Engineer: The target is a DUF2442 domain-containing protein from Spirosomataceae, possibly a single domain of it: MTFPAITSVGGLGKYKLYITFADGVEGEVDLKHLADRGVFKIWEEQDIFDKVYIDPDTKSIAWNEQIDLCPDTFYLELRKMTFQEWQQQTNSYAYH

The starting design is an 87-residue minibinder: QKLTRKERREIARELFRNPEAFGRFASEIGDDGRAQEIKEAFFAQYADVIFDEAKAEEIVARVSALDPELGRRAALFLKAAREFFRQ

Structure prediction before any mutation:
């Protein structure tokens, strides 16, 4: 069971990203709740939040070699699902 | 013998996707360097889960459905993750 691949990511300022996935899911996610925590403080300190990219090796949402986020949870957020709900929906279709 | 950056992230993603693997990993008492690398990769890549109570609780619920003891360990693991970011 695999999530759709991330196809693009861009910064919208104010710690928001716009993300697109291979199945056509797309939307805005808000990362403000991370901005004052640990390694993510670098977003403000070095003004790099909007320099986000897709890491070609890991397919993660990245700002540098040390700071990245997995896109799977954002896919679920945009689908408005828990992982269990998404998995059950996918299995239900395959079952039927 | 260190895991590559890619290997650490792949293992961390398996932990997110597989409640049995997550529960067993969260229950490890060991603190060898490989386990620490995987733990740190999970904390970094899934920080948005760690700091979202509903998302964190969903992981705990998945693990608890397999084994309530593993679920309790998973909850402690995620609580400890929040302290990782206080540094």

Where does it sit?

Analyst: Binder helix 1 presents arginines to the target's acidic Asp55, Glu65, Asp68 and Asp72. Helix 3 lies across target Leu34, Phe40, Cys70 and Phe74, helix 4 reaches target Glu77 and Phe83, and helix 5 meets the loop around target Arg37. No experiments stand behind these structures or outcomes; all are predictions. Each design is compared with the parent, the best so far.

Engineer: Is p.Arg5Tyr + p.Phe16Leu + p.Glu58Asp + p.Arg62Tyr predicted to improve on the starting binder?

Analyst: No, it is a large step backward. In the parent, Arg5 forms salt bridges with target Asp55, Glu65 and Asp68, while binder Phe16, Glu58 and Arg62 rest on target Phe3, Thr82 and Phe83, respectively. The variant cannot be placed reliably, and this design alone cannot single out a cause.

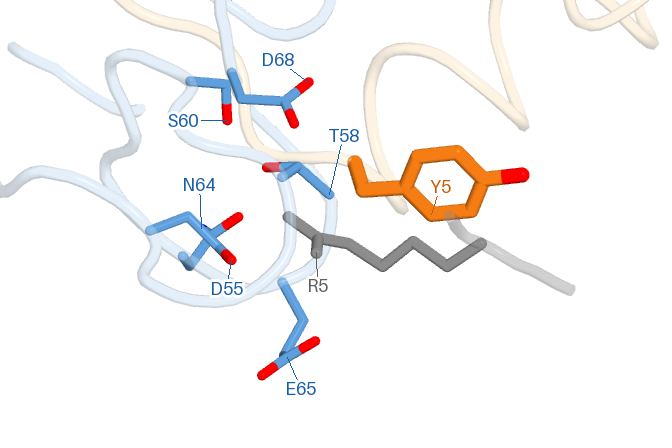
Binder p.Arg5Tyr near target Asp55, Glu65 and Asp68, with the old side chain gray, the new one orange and target residues blue. Dashes in these pictures mark polar contacts in a single prediction; the description keeps to bonds found in a majority of the models.

Engineer: Is p.Phe51Lys deleterious to binding?

Analyst: Yes, severely so in the prediction. Binder Phe51 lies against target Leu34 and Arg37, and with lysine no dependable binding arrangement emerges. Losing the ring while putting a positive charge beside that arginine is a plausible cause.

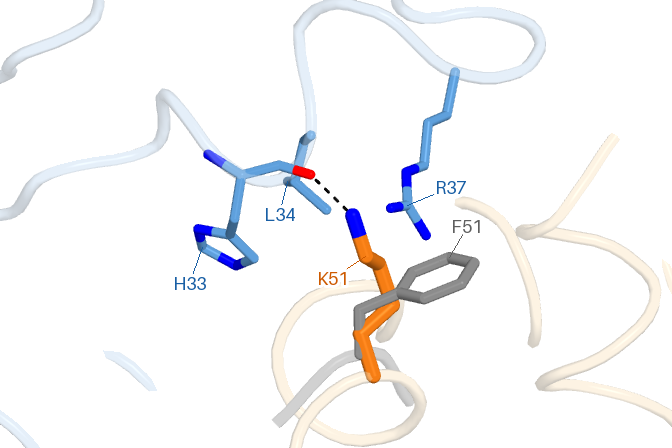
Binder p.Phe51Lys beside target His33, Leu34 and Arg37.

Engineer: Would p.Glu58Leu hurt how the binder sticks?

Analyst: Yes, it is predicted to hurt badly. Binder Glu58, on helix 4, touches target Thr82 and hydrogen-bonds to the backbone of target Gln84. A leucine side chain cannot make that bond, which may be why the variant's placement becomes uncertain.

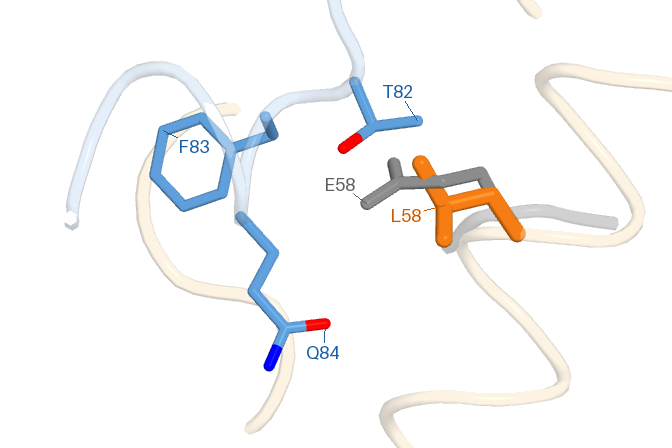
Binder p.Glu58Leu beside target Thr82, Phe83 and Gln84.

Engineer: Is p.Arg5Met worth pursuing?

Analyst: No, it is expected to bind worse. Uncharged methionine gives up the salt bridges to the target's acidic cluster and the hydrogen bond to the backbone of target Glu65, which it now only grazes. Binder Phe85 also loses its backbone bond to target Gly38.

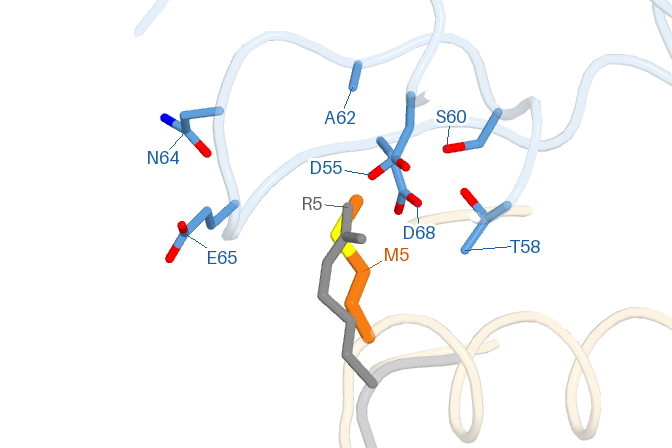
Binder p.Arg5Met near target Asp55, Glu65 and Asp68.

Engineer: Will the target be bound less tightly after p.Phe16Leu alone?

Analyst: Yes, far less tightly, as modelled. Binder Phe16, on helix 1, nestles against target Phe3 and Leu76, whereas the leucine variant has no convincing fit. Leucine is hydrophobic too, so the ring's reach and flat face probably matter.

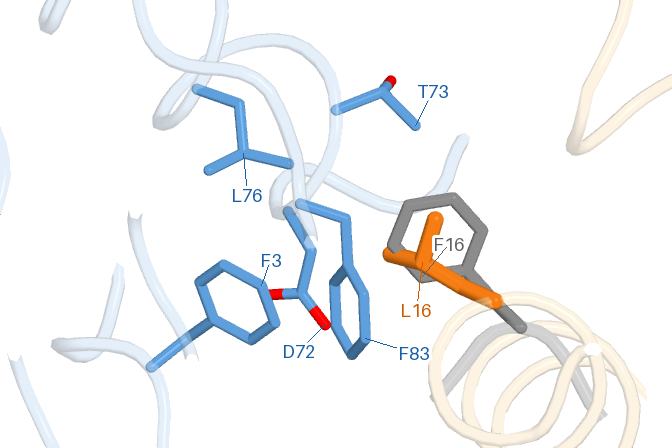
Binder p.Phe16Leu among target Phe3, Asp72 and Leu76.

Engineer: Is p.Phe51Glu a predicted improvement on the parent?

Analyst: No, a step backward. Glutamate keeps the contact with target Leu34 and forms a salt bridge with target Arg37. However, binder Arg86 now sits near that same positive residue, and binder Phe85 loses its packing against target Arg37 and Phe40. Those costs may outweigh the new bridge.

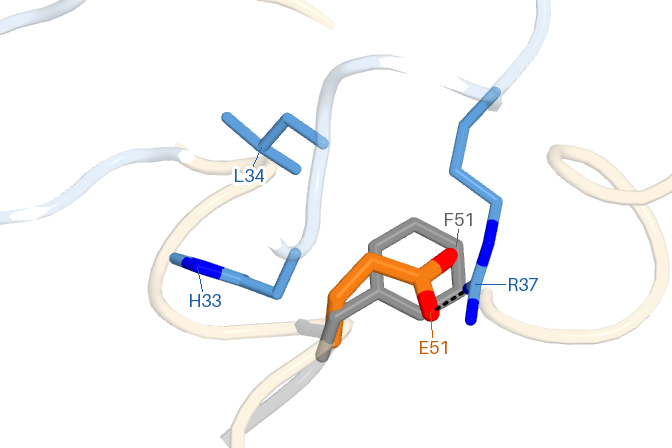
Binder p.Phe51Glu beside target His33, Leu34 and Arg37.

Engineer: Is p.Arg5Lys deleterious?

Analyst: No, it is computed to be neutral. Lysine drops the bridge to target Asp68 but keeps those to target Asp55 and Glu65, plus the backbone bond. Positive charge seems to supply most of what arginine offers here. The parent stays.

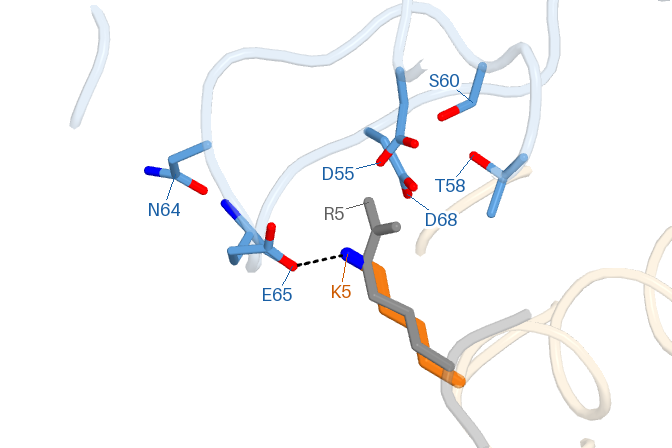
Binder p.Arg5Lys near target Asp55, Glu65 and Asp68.

Engineer: Would p.Tyr46His hurt binding?

Analyst: No, it is actually predicted to help. Either ring, on binder helix 3, rests on target Cys70. Elsewhere, binder Arg13 gains contact with target Pro71 and a salt bridge to target Asp72, which binder Phe16 now also touches. Binder Asp48 loses its hydrogen bond to target Thr73, and binder Phe85 its contact with target Arg37. The smaller ring may let helix 1 settle differently. This becomes the parent.

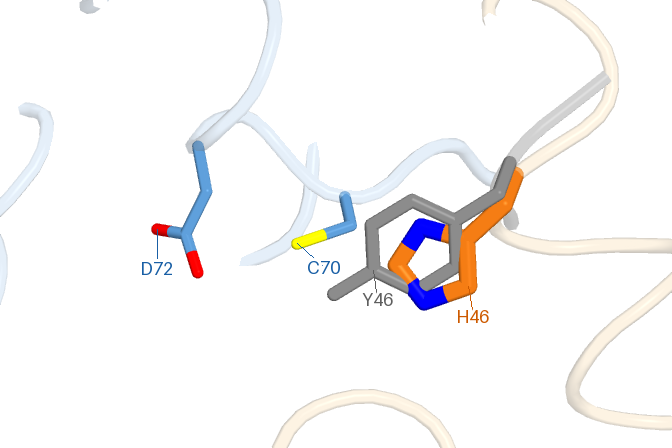
Binder p.Tyr46His beside target Cys70 and Asp72.

Engineer: Is p.Arg86Glu worth pursuing?

Analyst: Not for binding, which is predicted to be about unchanged. Binder Arg86, on helix 5, has no lasting target contact, while glutamate pairs with target Arg37. A salt bridge can cost as much in lost hydration as it returns, which may apply here. The parent keeps arginine.

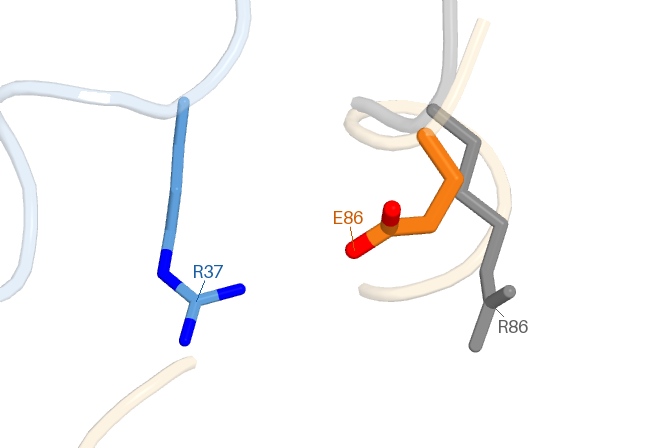
Binder p.Arg86Glu beside target Arg37.

Engineer: Will the target be held less tightly after p.Ala47Pro?

Analyst: Yes, much less tightly by prediction. Binder Ala47 tucks against target Leu34 and Phe40, and the proline variant finds no reliable docking position. Proline lacks an amide hydrogen and constrains the backbone, so it may distort this point of helix 3.

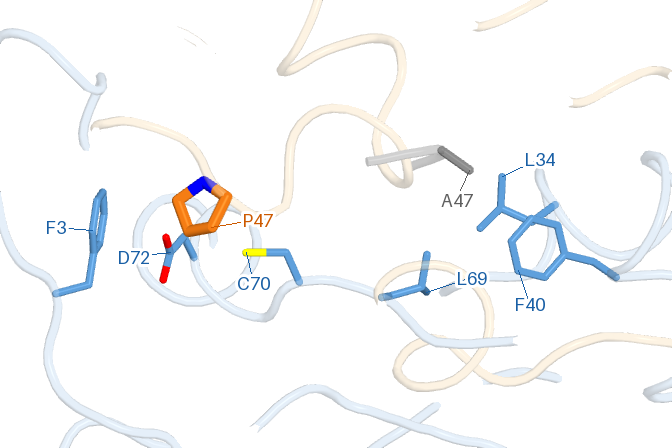
Binder p.Ala47Pro, overlaid on the parent's pose, near target Leu34, Phe40 and Leu69.

Engineer: Is p.Ala44Ile predicted to improve on the parent?

Analyst: Yes, it is an improvement. Binder Ala44, on helix 3, skims target Phe40, Asp68 and Leu69. Isoleucine also reaches target Val39, Gln66 and Ile67, and binder Gln45 gains packing against target Asp68. Isoleucine's contacts remain light, but its bulk probably covers this partly hydrophobic surface better. It is carried forward.

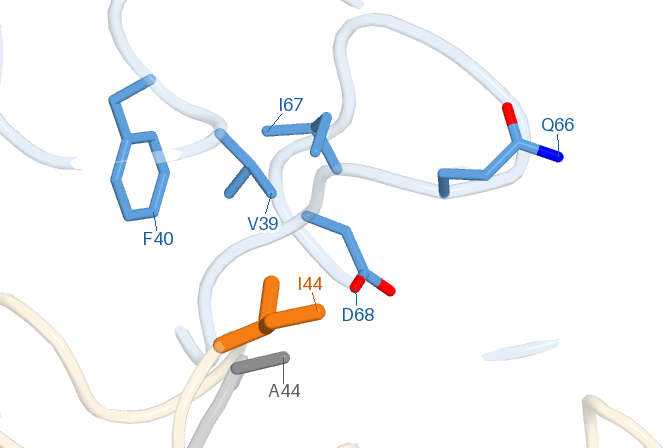
Binder p.Ala44Ile near target Val39, Phe40 and Ile67.

Engineer: Is p.Phe16Leu + p.Asp48Tyr + p.Phe51Met + p.Phe85Ser deleterious?

Analyst: Yes, strongly so in the prediction, and no trustworthy complex results. The binder loses rings that touch target Phe3, Leu34 and Phe40, along with the aspartate that hydrogen-bonds to target His33. Since p.Phe16Leu is very damaging alone, the other replacements cannot be judged.

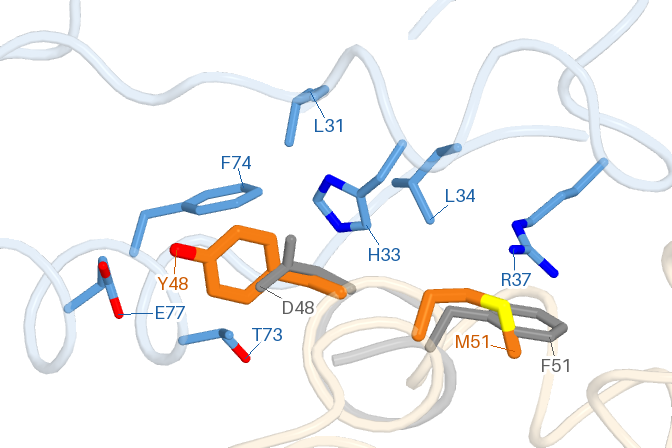
Binder p.Asp48Tyr + p.Phe51Met near target His33, Leu34, Arg37 and Phe74.

Engineer: Would p.Ala26Leu + p.Asp48Pro + p.Phe51Gln + p.Ile59Leu hurt binding?

Analyst: No, it is expected to help. Binder Asp48 bonds to target His33 but sits near the like-charged target Glu77. Proline removes that charge and fits against target Leu34, Leu69 and Phe74. Binder Gln51 retains contact with target Leu34 but not target Arg37, and binder Gln45 gains a hydrogen bond to the backbone of target Asp68. Binder positions 26 and 59 make no stable target contact before or after. Proline is a plausible contributor, though nothing isolates it. All four enter the parent.

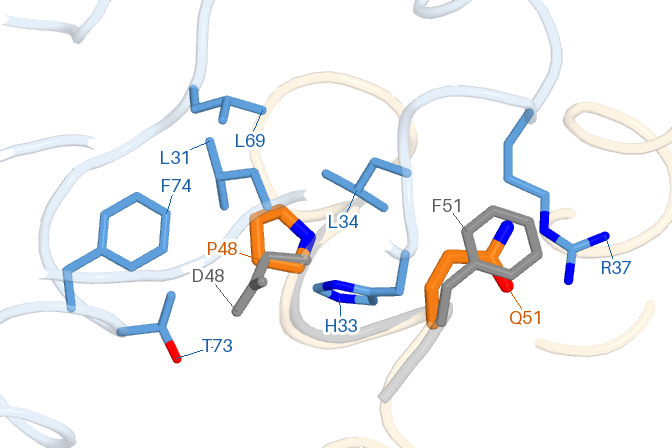
Binder p.Asp48Pro + p.Phe51Gln near target Leu34, Arg37, Leu69 and Phe74.

Engineer: Is p.Arg13Lys + p.Arg17Ile + p.Pro48Gln + p.Lys55Asp worth pursuing?

Analyst: No, predicted binding is far worse. Binder Lys13 bridges to target Asp72 but lacks arginine's hold on target Thr58 and Cys70. Binder Ile17 still touches target Phe3 but cannot pair with target Asp72. Binder Gln48 hydrogen-bonds to target Glu77 while giving up target Leu34 and Leu69. Binder Asp55 loses lysine's bridge to that glutamate and may repel it. Any of these could contribute, and none is kept.

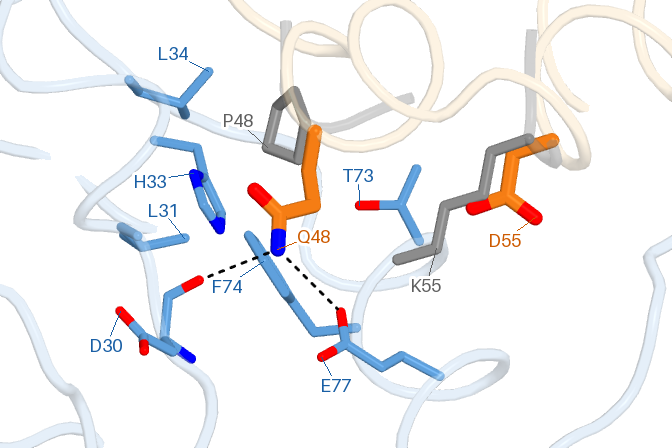
Binder p.Pro48Gln + p.Lys55Asp near target Leu34, Phe74 and Glu77.

Engineer: Will binding be looser after p.Arg9Lys?

Analyst: No, about equally tight, as computed. On binder helix 1, lysine preserves the salt bridge to target Asp68 and the bond to the backbone of target Glu65. The bond to target Gln66 goes, as does the bridge from binder Arg5 to target Asp68, apparently at little cost. The parent retains Arg9.

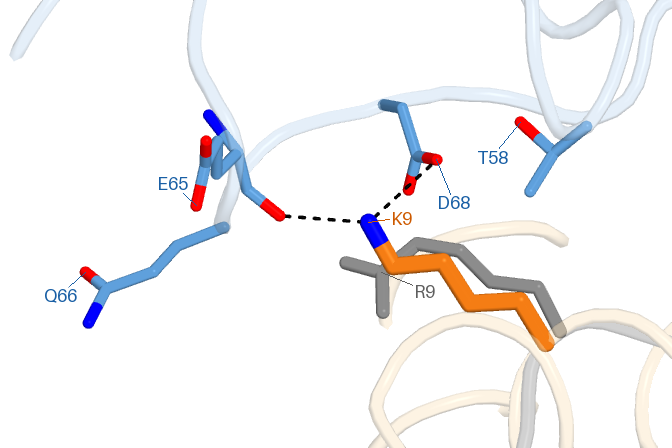
Binder p.Arg9Lys near target Thr58, Glu65, Gln66 and Asp68.

Engineer: Is p.Arg5Thr + p.Phe16Tyr + p.Ile44Leu + p.Gln45Ala a predicted improvement?

Analyst: No, it is roughly equal. Binder Thr5 loses arginine's salt bridges, but binder Arg9 picks up target Asp55, perhaps compensating. Binder Tyr16 remains aromatic and touches target Phe3, Asp72 and Phe83, while binder Leu44 brushes much the same surface as isoleucine. Binder Ala45 loses the hydrogen bonds to target Asp68 but keeps the backbone bond to target Cys70. The parent is unchanged.

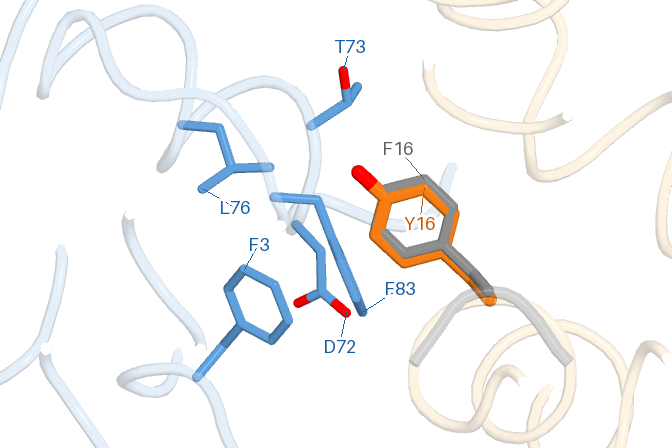
Binder p.Phe16Tyr among target Phe3, Asp72 and Phe83.

Engineer: Is p.Gln51Ile deleterious?

Analyst: No, it is predicted to be neutral. Binder Gln51 touches target Leu34, and isoleucine adds target His33 and Arg37. The contacts do not explain why that extra packing brings no gain. Glutamine stays.

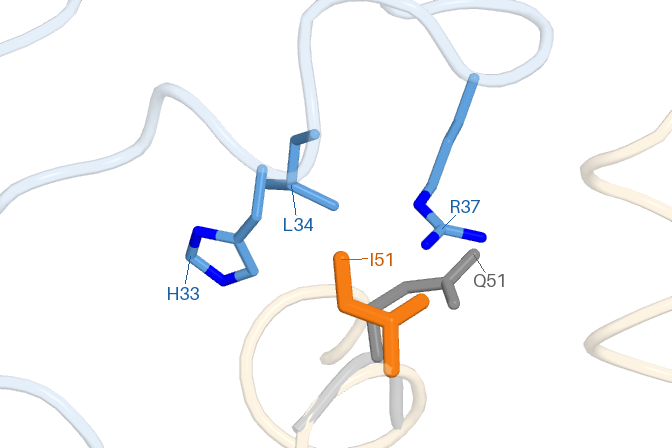
Binder p.Gln51Ile beside target His33, Leu34 and Arg37.

Engineer: Which design is best overall?

Analyst: The one carrying p.Ala26Leu + p.Ala44Ile + p.Tyr46His + p.Asp48Pro + p.Phe51Gln + p.Ile59Leu. It is predicted to bind far better than the start, with a confidently modelled interface.

Its sequence is: QKLTRKERREIARELFRNPEAFGRFLSEIGDDGRAQEIKEAFFIQHAPVIQDEAKAEELVARVSALDPELGRRAALFLKAAREFFRQ

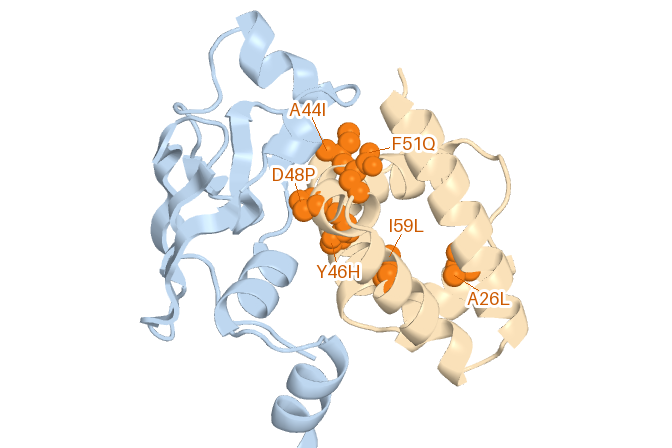
The final complex, with the target pale blue, the binder pale orange and side chains that differ from the start as orange spheres.

Engineer: What does this target want from a binder?

Analyst: The predictions favor positive side chains at binder positions 5, 9, 13 and 17, along the target's acidic surface. Lysine serves at 5 or 9, while an uncharged residue at 5 is tolerated only alongside other replacements. Binder position 16 appears to need an aromatic ring.

On binder helix 3, they favor a larger aliphatic residue at 44, a backbone bond from 45 to target Cys70, histidine at 46 and alanine at 47. Binder Pro48, against the target's hydrophobic patch, and binder Gln51 are supported as part of a combination, with isoleucine equally acceptable at 51. The best binder also keeps its Lys55 paired with target Glu77, its Arg62 against target Phe83 and its Phe85 against target Phe40.

The predictions argue against leucine at binder position 16, proline at 47, lysine or glutamate at 51 and, at least in the starting design, methionine at 5 or leucine at 58. An added salt bridge or extra packing does not by itself promise better predicted binding.